# Nanobody recognition of a DUF1236 domain-containing protein

Target, a DUF1236 domain-containing protein from Nitrobacteraceae: MGADAKGDKSGSTVGSAPAGGVNLTTEQRTEIRQTVLTANAPRATNVNFAVSVGTVVPRSVHVVEVPQTIVRIHPQWRGYRYFVVNDEIVIVEPRTLKIVAVLDV

Starting nanobody (both chains are numbered sequentially): QVQLVESGGGLVQAGGSLRLSCAASGFTDNNYAVHWYRQAPGKEREWVAAINIRTGTTHYADSVKGRFTISRDNAKNTVYLQMNSLKPEDTAVYYCNVVPLYYSSGGGEYWGQGTQVTVSS

Here is the predicted structure of the unmutated complex.
Amino acid sequence: MGADAKGDKSGSTVGSAPAGGVNLTTEQRTEIRQTVLTANAPRATNVNFAVSVGTVVPRSVHVVEVPQTIVRIHPQWRGYRYFVVNDEIVIVEPRTLKIVAVLDV
Amino acid sequence: QVQLVESGGGLVQAGGSLRLSCAASGFTDNNYAVHWYRQAPGKEREWVAAINIRTGTTHYADSVKGRFTISRDNAKNTVYLQMNSLKPEDTAVYYCNVVPLYYSSGGGEYWGQGTQVTVSS
Repeated sequence: MGADAKGDKSGSTVGSAPAGGVNLTTEQRTEIRQTVLTANAPRATNVNFAVSVGTVVPRSVHVVEVPQTIVRIHPQWRGYRYFVVNDEIVIVEPRTLKIVAVLDV
Repeated sequence: QVQLVESGGGLVQAGGSLRLSCAASGFTDNNYAVHWYRQAPGKEREWVAAINIRTGTTHYADSVKGRFTISRDNAKNTVYLQMNSLKPEDTAVYYCNVVPLYYSSGGGEYWGQGTQVTVSS
């Protein structure tokens, strides 16, 4: 079960266009917190699965399309879905419901 | 090179406590989460708990909520799983798992080799 990965692929360019990764500035985190983590956010209060990249989210979790704030920062996620748990924004691929990112703001 | 070393497993009577440690080295930033999983003989691996290393935000499986506490010591690059009120059902090999917060962020997923926890009646 041991894993030892030293991926050159982990070298996604920091602060660049989202094709290689997601690096949020302080300003971007503040904007997302203020506009996405609202009372209307699709919050899950009790999850019994790993909230991590690669997990397929159960269909019972209410997910909605990512708002424009997130698409502007990371255009690759246009049409993706999200939900919130413990103020972490969980981005999921719309067809598979696979988690692609967990954003903390 | 990334290394994960679990420790703290052992034999304990039901109702007792153990603290597991996952010491992590070789990471260049805090853009990752640490999860604990467990696997009992003949069963599929089961997620237990998680902590976001940047923020300290935690998540727990229903089966351990209220009994287990995950925490971090960023100065020592170590994550702990405090396990209280242990039950025989908690008997398993416990693994720590490091995963990036972003699917395409480049950081890899890593697993430790596991530490055995045995809870006797």

All structures here are computed models, and the binding outcomes drawn from them are predictions, not measurements.

## Mutant 1: Y102L/S105L

With Y102L/S105L, the nanobody is likely a poorer binder than the template, meaning the best design so far, here the starting sequence. In its CDR3, Tyr102 rests against target Val22 and Ala101, while Ser105 has no lasting contact. The mutant cannot be placed reliably on the target. Leucine may be an inadequate replacement for the broad aromatic ring, though either substitution could be responsible.

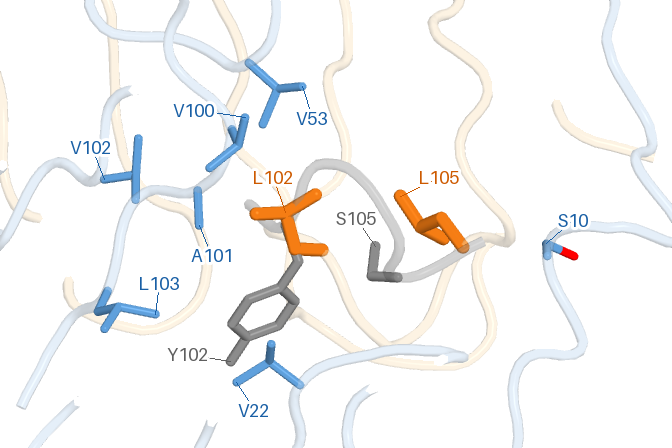
Y102L/S105L overlaid on the template's pose near target Val22 and Ala101, with old side chains gray, new ones orange and target residues blue. Each close-up shows one of several predicted models, with close polar atoms joined by dashes; the text counts only contacts that most of the models share.

## Mutant 2: H35D

For H35D, we would expect weaker binding than the template's. His35, in CDR1, lies against target Ala50 and Ser52, and the aspartate version yields no dependable pose. A short carboxylate probably covers this uncharged patch poorly and is costly to remove from water.

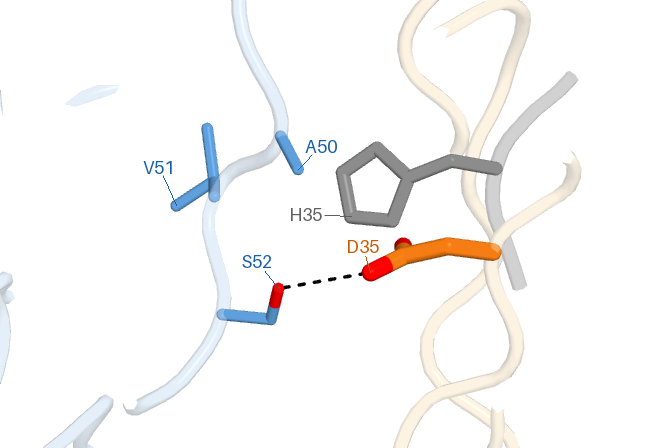
H35D beside target Ala50, Val51 and Ser52.

## Mutant 3: T55G/S104N

T55G/S104N is probably a far better binder, and it becomes the template. In CDR2, Thr55 packs against target Asp104, which Gly55 only grazes. In CDR3, Ser104 brushes target Pro18 and Gly21, and Asn104 brushes just Gly21. These contacts do not explain the gain. The pose shifts, perhaps helped by glycine's backbone freedom, but neither substitution can be credited alone.

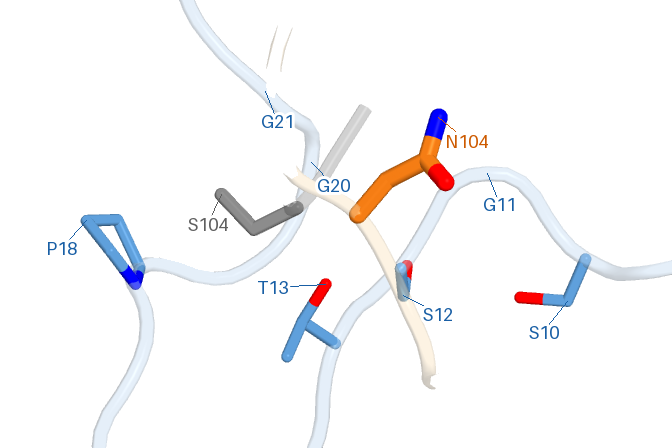
S104N near target Pro18, Gly20 and Gly21.

## Mutant 4: R54S/P100I

The R54S/P100I change is predicted to decrease affinity sharply. Arg54, in CDR2, forms a salt bridge with target Asp104 despite lying near the like-charged target Arg29. Pro100, in CDR3, only skims target Val53. No reliable pose emerges for the mutant. Serine cannot supply the ion pair, and removing proline may loosen the loop, so both are plausible causes.

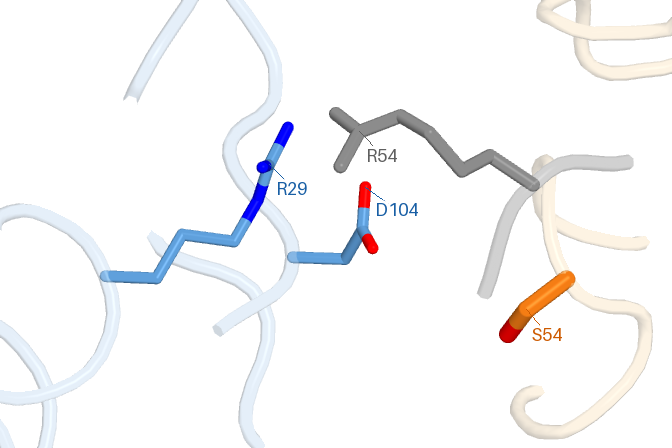
R54S overlaid on the template's pose, with target Arg29 and Asp104.

## Mutant 5: V98A/Y102R

V98A/Y102R is thought to leave the nanobody much less able to bind. Val98, at the base of CDR3, has no steady target contact, whereas Tyr102 now packs against target Val22 and Leu103. The mutant's placement is uncertain. A charged arginine seems ill suited to these hydrophobic neighbors, although Ala98 might also weaken the loop's support.

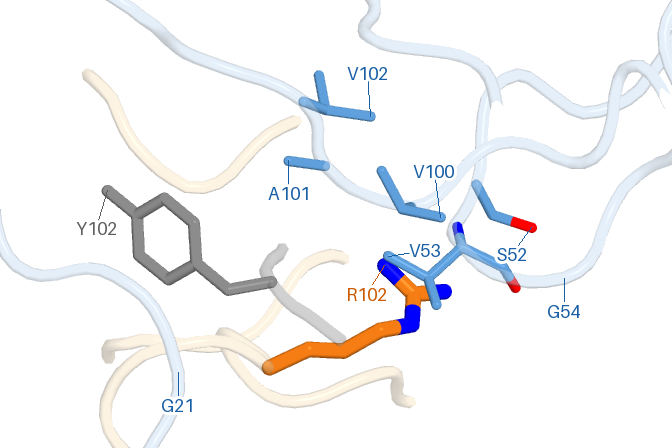
Y102R overlaid on the template's pose near target Gly21, Val100, Ala101 and Val102.

## Mutant 6: A33M

A33M likely makes a better binder and is carried forward. Ala33, in CDR1, makes no lasting contact, but Met33 reaches target Val102. The pose adjusts, with binder His35 gaining a hydrogen bond to target Ser52 and binder His59 losing one to target Asn86. The longer, flexible, nonpolar side chain plausibly fills space that alanine leaves empty.

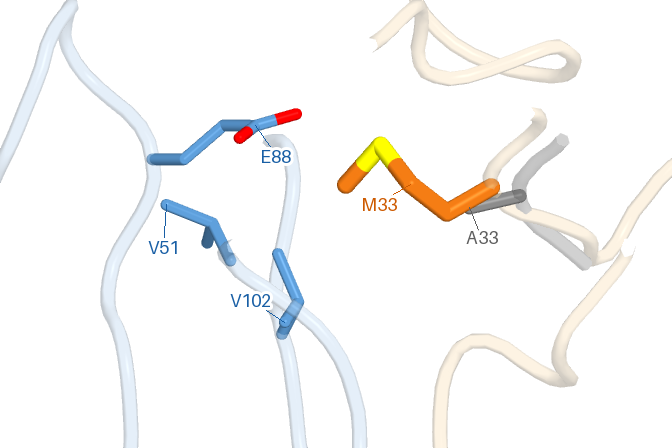
A33M with target Val51, Glu88 and Val102.

## Mutant 7: Y103W/G106T

For Y103W/G106T, we would expect much weaker binding than the template's. Tyr103, in CDR3, packs against target Val53 and forms a backbone-to-backbone hydrogen bond with target Val100. Trp103 instead lies among target Leu24, Ile32, Ile70, Ile73, His74, Trp77 and Leu103. Binder position 106 trades a faint contact with target Asp8 for one with Ala19.

The shifted pose brings new contacts for binder His59, Asp62 and Leu101. However, the backbone bond disappears, as do Met33's packing on target Val102, His35's packing on Ala50 and its hydrogen bond to Ser52. Burying a large ring may not repay the disruption of the existing fit, though Thr106 could also contribute.

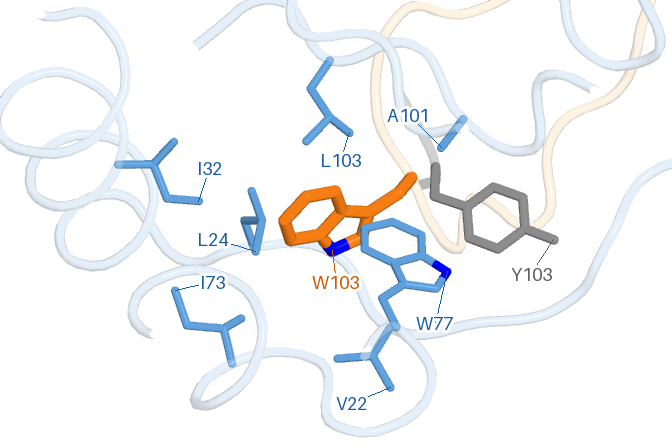
Y103W, with the template overlaid on the new pose, among target Leu24, Ile32, Ile73, Trp77 and Leu103.

## Mutant 8: T57R/L101P

T57R/L101P is probably a worse binder. Thr57, in CDR2, rests on target Asn86 and Glu88, while Arg57 hydrogen-bonds to the Asn86 backbone and lies against Asp87 and Glu88. In CDR3, Pro101 retains Leu101's backbone bond to target Val102 but loses its packing there.

As the pose moves, binder His35 loses its packing on target Ala50 and its bond to Ser52, and binder Asn52 loses its bond to target Asp104. These losses seem to outweigh any benefit of placing arginine beside acidic residues.

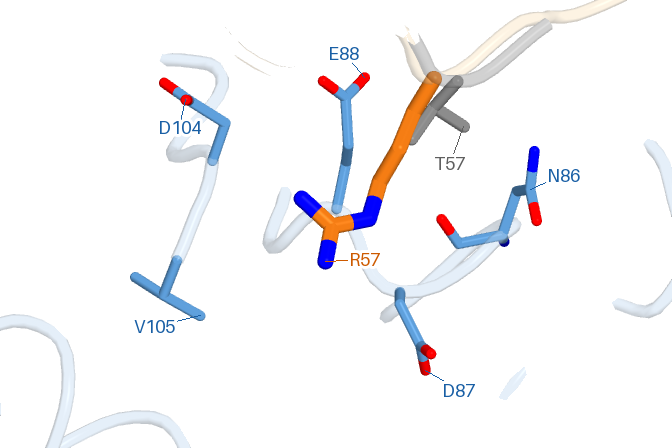
T57R beside target Asn86, Asp87 and Glu88.

## Mutant 9: R54Y/L101F

The R54Y/L101F change is predicted to lower affinity greatly. In the template, Arg54 pairs with target Asp104, and Leu101 meets target Val102 through both packing and a backbone bond. The mutant has no trustworthy pose. Tyrosine removes the positive charge and phenylalanine may crowd the paired backbones, but their effects cannot be separated.

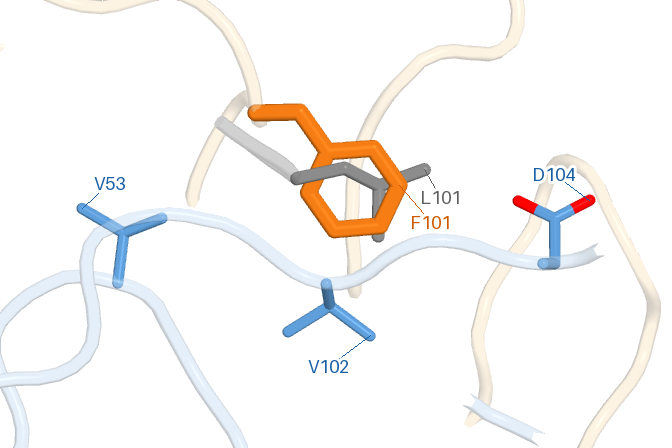
L101F overlaid on the template's pose, with target Val53, Val102 and Asp104.

## Mutant 10: N104R

N104R is thought to leave the nanobody far less able to bind. Binder Asn104 has no persistent target contact, so no lost interaction explains why the mutant fails to settle into a credible pose. A long, charged side chain may alter CDR3's shape or crowd the nearby target loop.

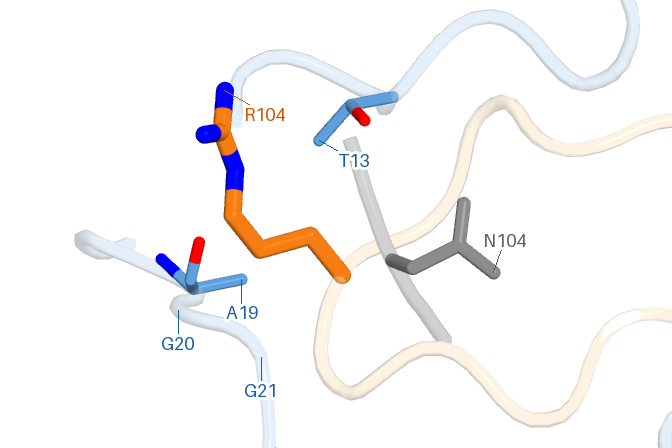
N104R overlaid on the template's pose near target Thr13, Ala19, Gly20 and Gly21.

## Mutant 11: T58Q

With T58Q, binding is likely on par with the template, which is retained. Thr58 and Gln58 make the same CDR2 backbone hydrogen bond to target Asn86, despite a shift in pose. A contact made through the main chain presumably leaves the side chain some freedom.

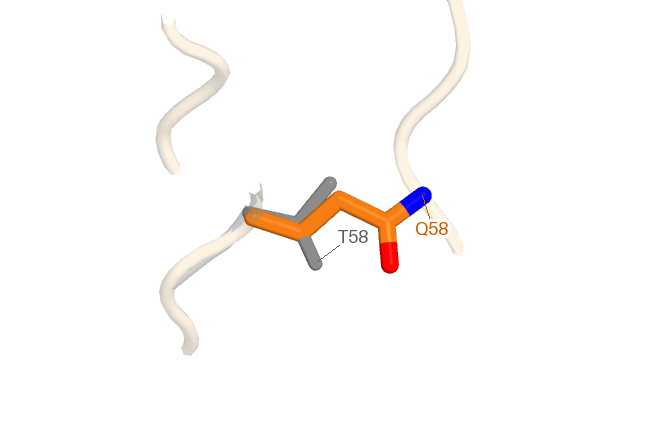
T58Q, with the template overlaid on the new pose and no target residue close enough to draw.

## Mutant 12: R54Q/S105N

For R54Q/S105N, we would expect binding to be far weaker. Gln54 only grazes target Arg29 and Asp104, giving up the salt bridge, and Asn105 loses Ser105's faint contact with target Asp8. In the altered pose, binder Thr57 takes over from Asn52 in hydrogen-bonding to target Asp104. Binder Val99 gains packing on target Ser52, while binder Lys65 loses its bond to target Asn46. Poorer engagement of Asp104 from position 54 is a plausible cause, though it is not isolated here.

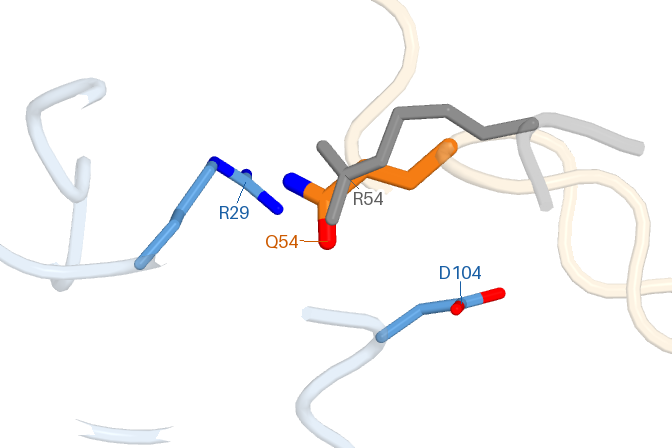
R54Q with target Arg29 and Asp104.

## Mutant 13: R54H

R54H is probably a neutral change, and the template keeps arginine. His54 replaces the salt bridge with a hydrogen bond and packing against target Asp104, and it avoids the like-charge encounter with target Arg29. The pose shifts, adding contact between binder Tyr102 and target Gly20. A salt bridge thus appears dispensable, provided the side chain still engages Asp104 well.

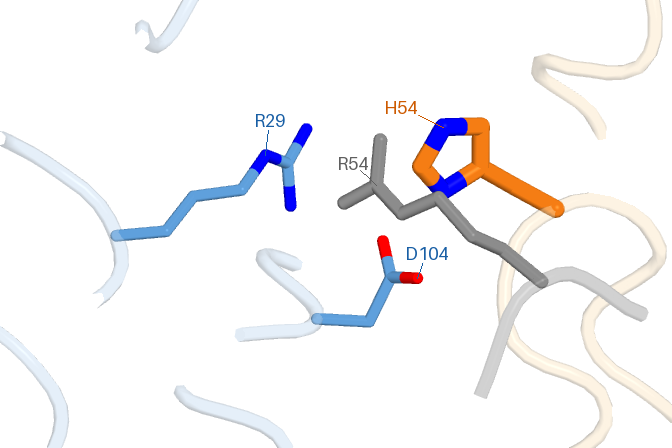
R54H with target Arg29 and Asp104.

## Mutant 14: V99A/Y103N

The V99A/Y103N change is predicted to increase affinity, and this mutant becomes the template. In CDR3, Val99 skims target Ser52 and Val53, and Ala99 skims only Ser52. Asn103 preserves the backbone bond to target Val100 and packs against that residue, whereas Tyr103 lay on Val53.

In the new pose, binder Asn31 meets target Gly20 and Gly21, and binder Pro100 meets Gly20. The two smaller side chains may together let the nanobody fit more closely against this glycine-rich loop.

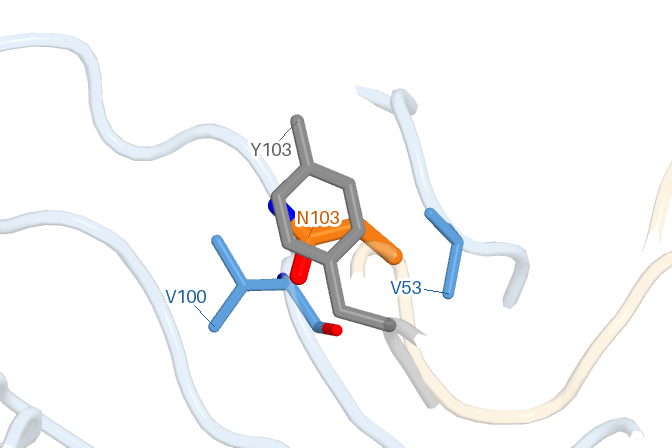
Y103N, with the template overlaid on the new pose, beside target Val53 and Val100.

## Mutant 15: D29I

D29I is thought to leave the nanobody much less able to bind. Asp29, in CDR1, rests against target Ala19, and no convincing pose is found with isoleucine. That contact alone does not explain so large an effect. A branched, nonpolar residue may disturb a loop that favors a polar one.

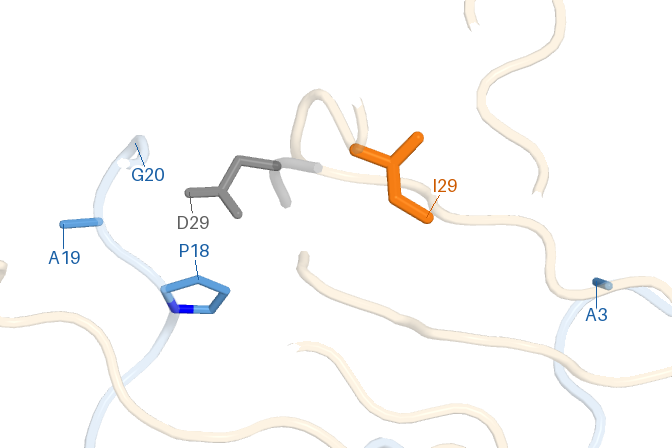
D29I near target Ala3, Pro18, Ala19 and Gly20.

## Mutant 16: N52S/R54E

With N52S/R54E, the nanobody is likely a far poorer binder. In the template's CDR2, Asn52 hydrogen-bonds to target Glu88, while Arg54 holds target Asp104 through a salt bridge, packing and a hydrogen bond to its backbone. The mutant cannot be positioned with confidence. Serine may fall short of Glu88, and glutamate may be repelled by Asp104, whatever its attraction to target Arg29.

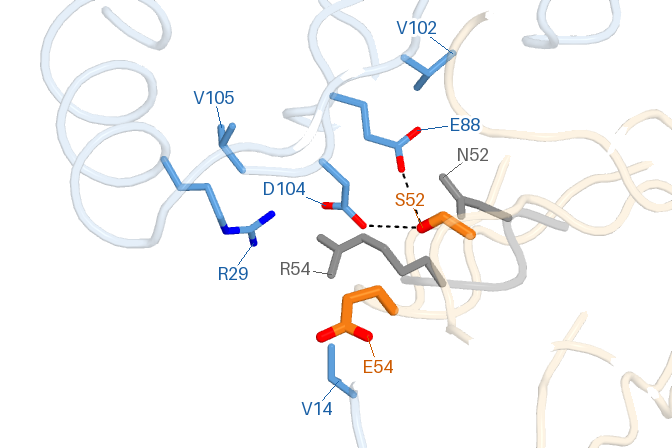
N52S/R54E with target Arg29, Glu88 and Asp104.

## Mutant 17: N31R/H35Y

For N31R/H35Y, we would expect much weaker binding. In CDR1, Asn31 lies against target Gly20 and Gly21, and His35 packs on target Ala50 and Ser52, hydrogen-bonding to the latter. The mutant's pose is unresolved. Both replacements are larger, and either could overfill a close-fitting site.

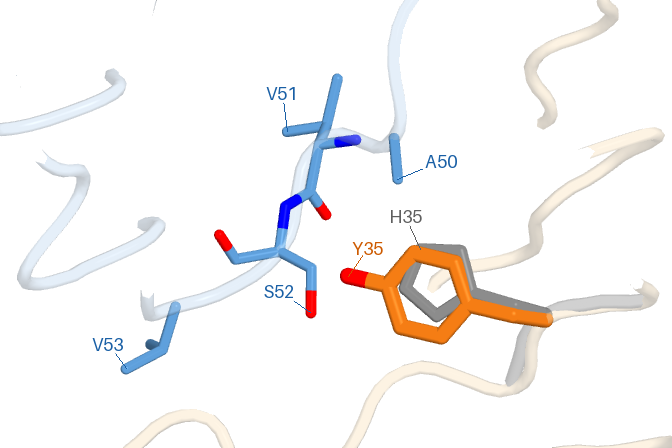
H35Y overlaid on the template's pose beside target Ala50, Val51, Ser52 and Val53.

## Mutant 18: T28V/D29E

T28V/D29E is probably neutral for binding and is not carried forward. In CDR1, Thr28 brushes target Ala3 and Ala17, and Val28 only Ala17. Glu29 gives up Asp29's contact with target Ala19. Binder His35 loses its bond to target Ser52, while binder Lys65, Leu101 and Tyr102 gain packing on target Asn46, Val102 and Ala101, respectively. Set beside D29I, this suggests that polarity or charge at position 29 matters more than touching Ala19.

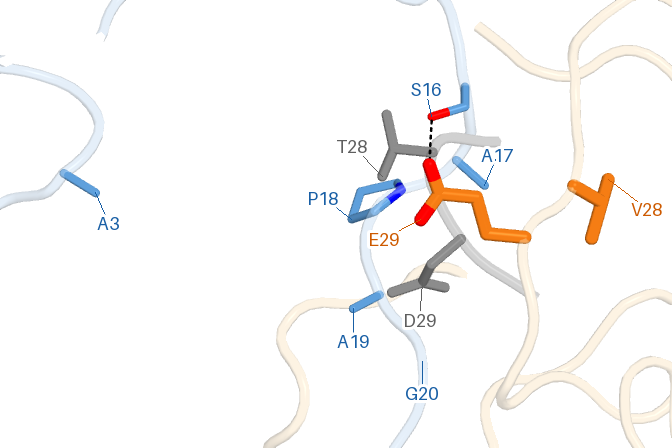
T28V/D29E near target Ala3, Ala17, Pro18 and Ala19.

## The resulting design

The best design is mutant 14: QVQLVESGGGLVQAGGSLRLSCAASGFTDNNYMVHWYRQAPGKEREWVAAINIRGGTTHYADSVKGRFTISRDNAKNTVYLQMNSLKPEDTAVYYCNVAPLYNNSGGGEYWGQGTQVTVSS

It carries A33M/T55G/V99A/Y103N/S104N, has a confidently modeled interface, and is predicted to bind far better than the starting nanobody.

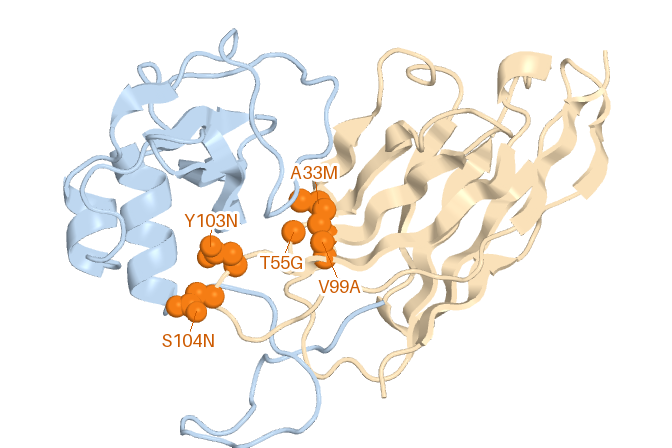
The final complex, with the target pale blue, the binder pale orange and the side chains that differ from the start as orange spheres.

## What the target wants from a binder

The predictions favor a CDR3 that pairs with the target's backbone. Binder Leu101 bonds in this way to target Gly20 and Val102, Tyr102 to Gly20, and Asn103 to Val100. Tyr102 also lies against target Gly21, Val22, His74 and Trp77 and hydrogen-bonds to His74, a setting suited to an aromatic ring with a polar tip. Around it, leucine at 101 and compact residues at 99, 103 and 104 are favored.

CDR2 appears to need hydrogen-bond donors for the target's acidic residues: arginine or histidine at 54 for Asp104, and Asn52 and His59 for Glu88. The best design has glycine at 55, while 58 accepts threonine or glutamine. In CDR1, the models favor histidine at 35 against target Ala50 and Ser52, an acidic residue at 29, and methionine at 33, although its contact with target Val102 is not evident in the final complex. Framework residues Trp47, Asp62 and Lys65, never varied here, cover the target loop from Asn46 to Ala50.

The clearest things to avoid, each tested alone, are isoleucine at binder position 29, aspartate at 35 and arginine at 104. Paired substitutions also argue against losing the Asp104 contact from position 54, replacing Tyr102, or adding bulk at 31, 35, 101 or 103. Overall, the predictions favor preserving the paired backbones and a close fit over burying larger side chains.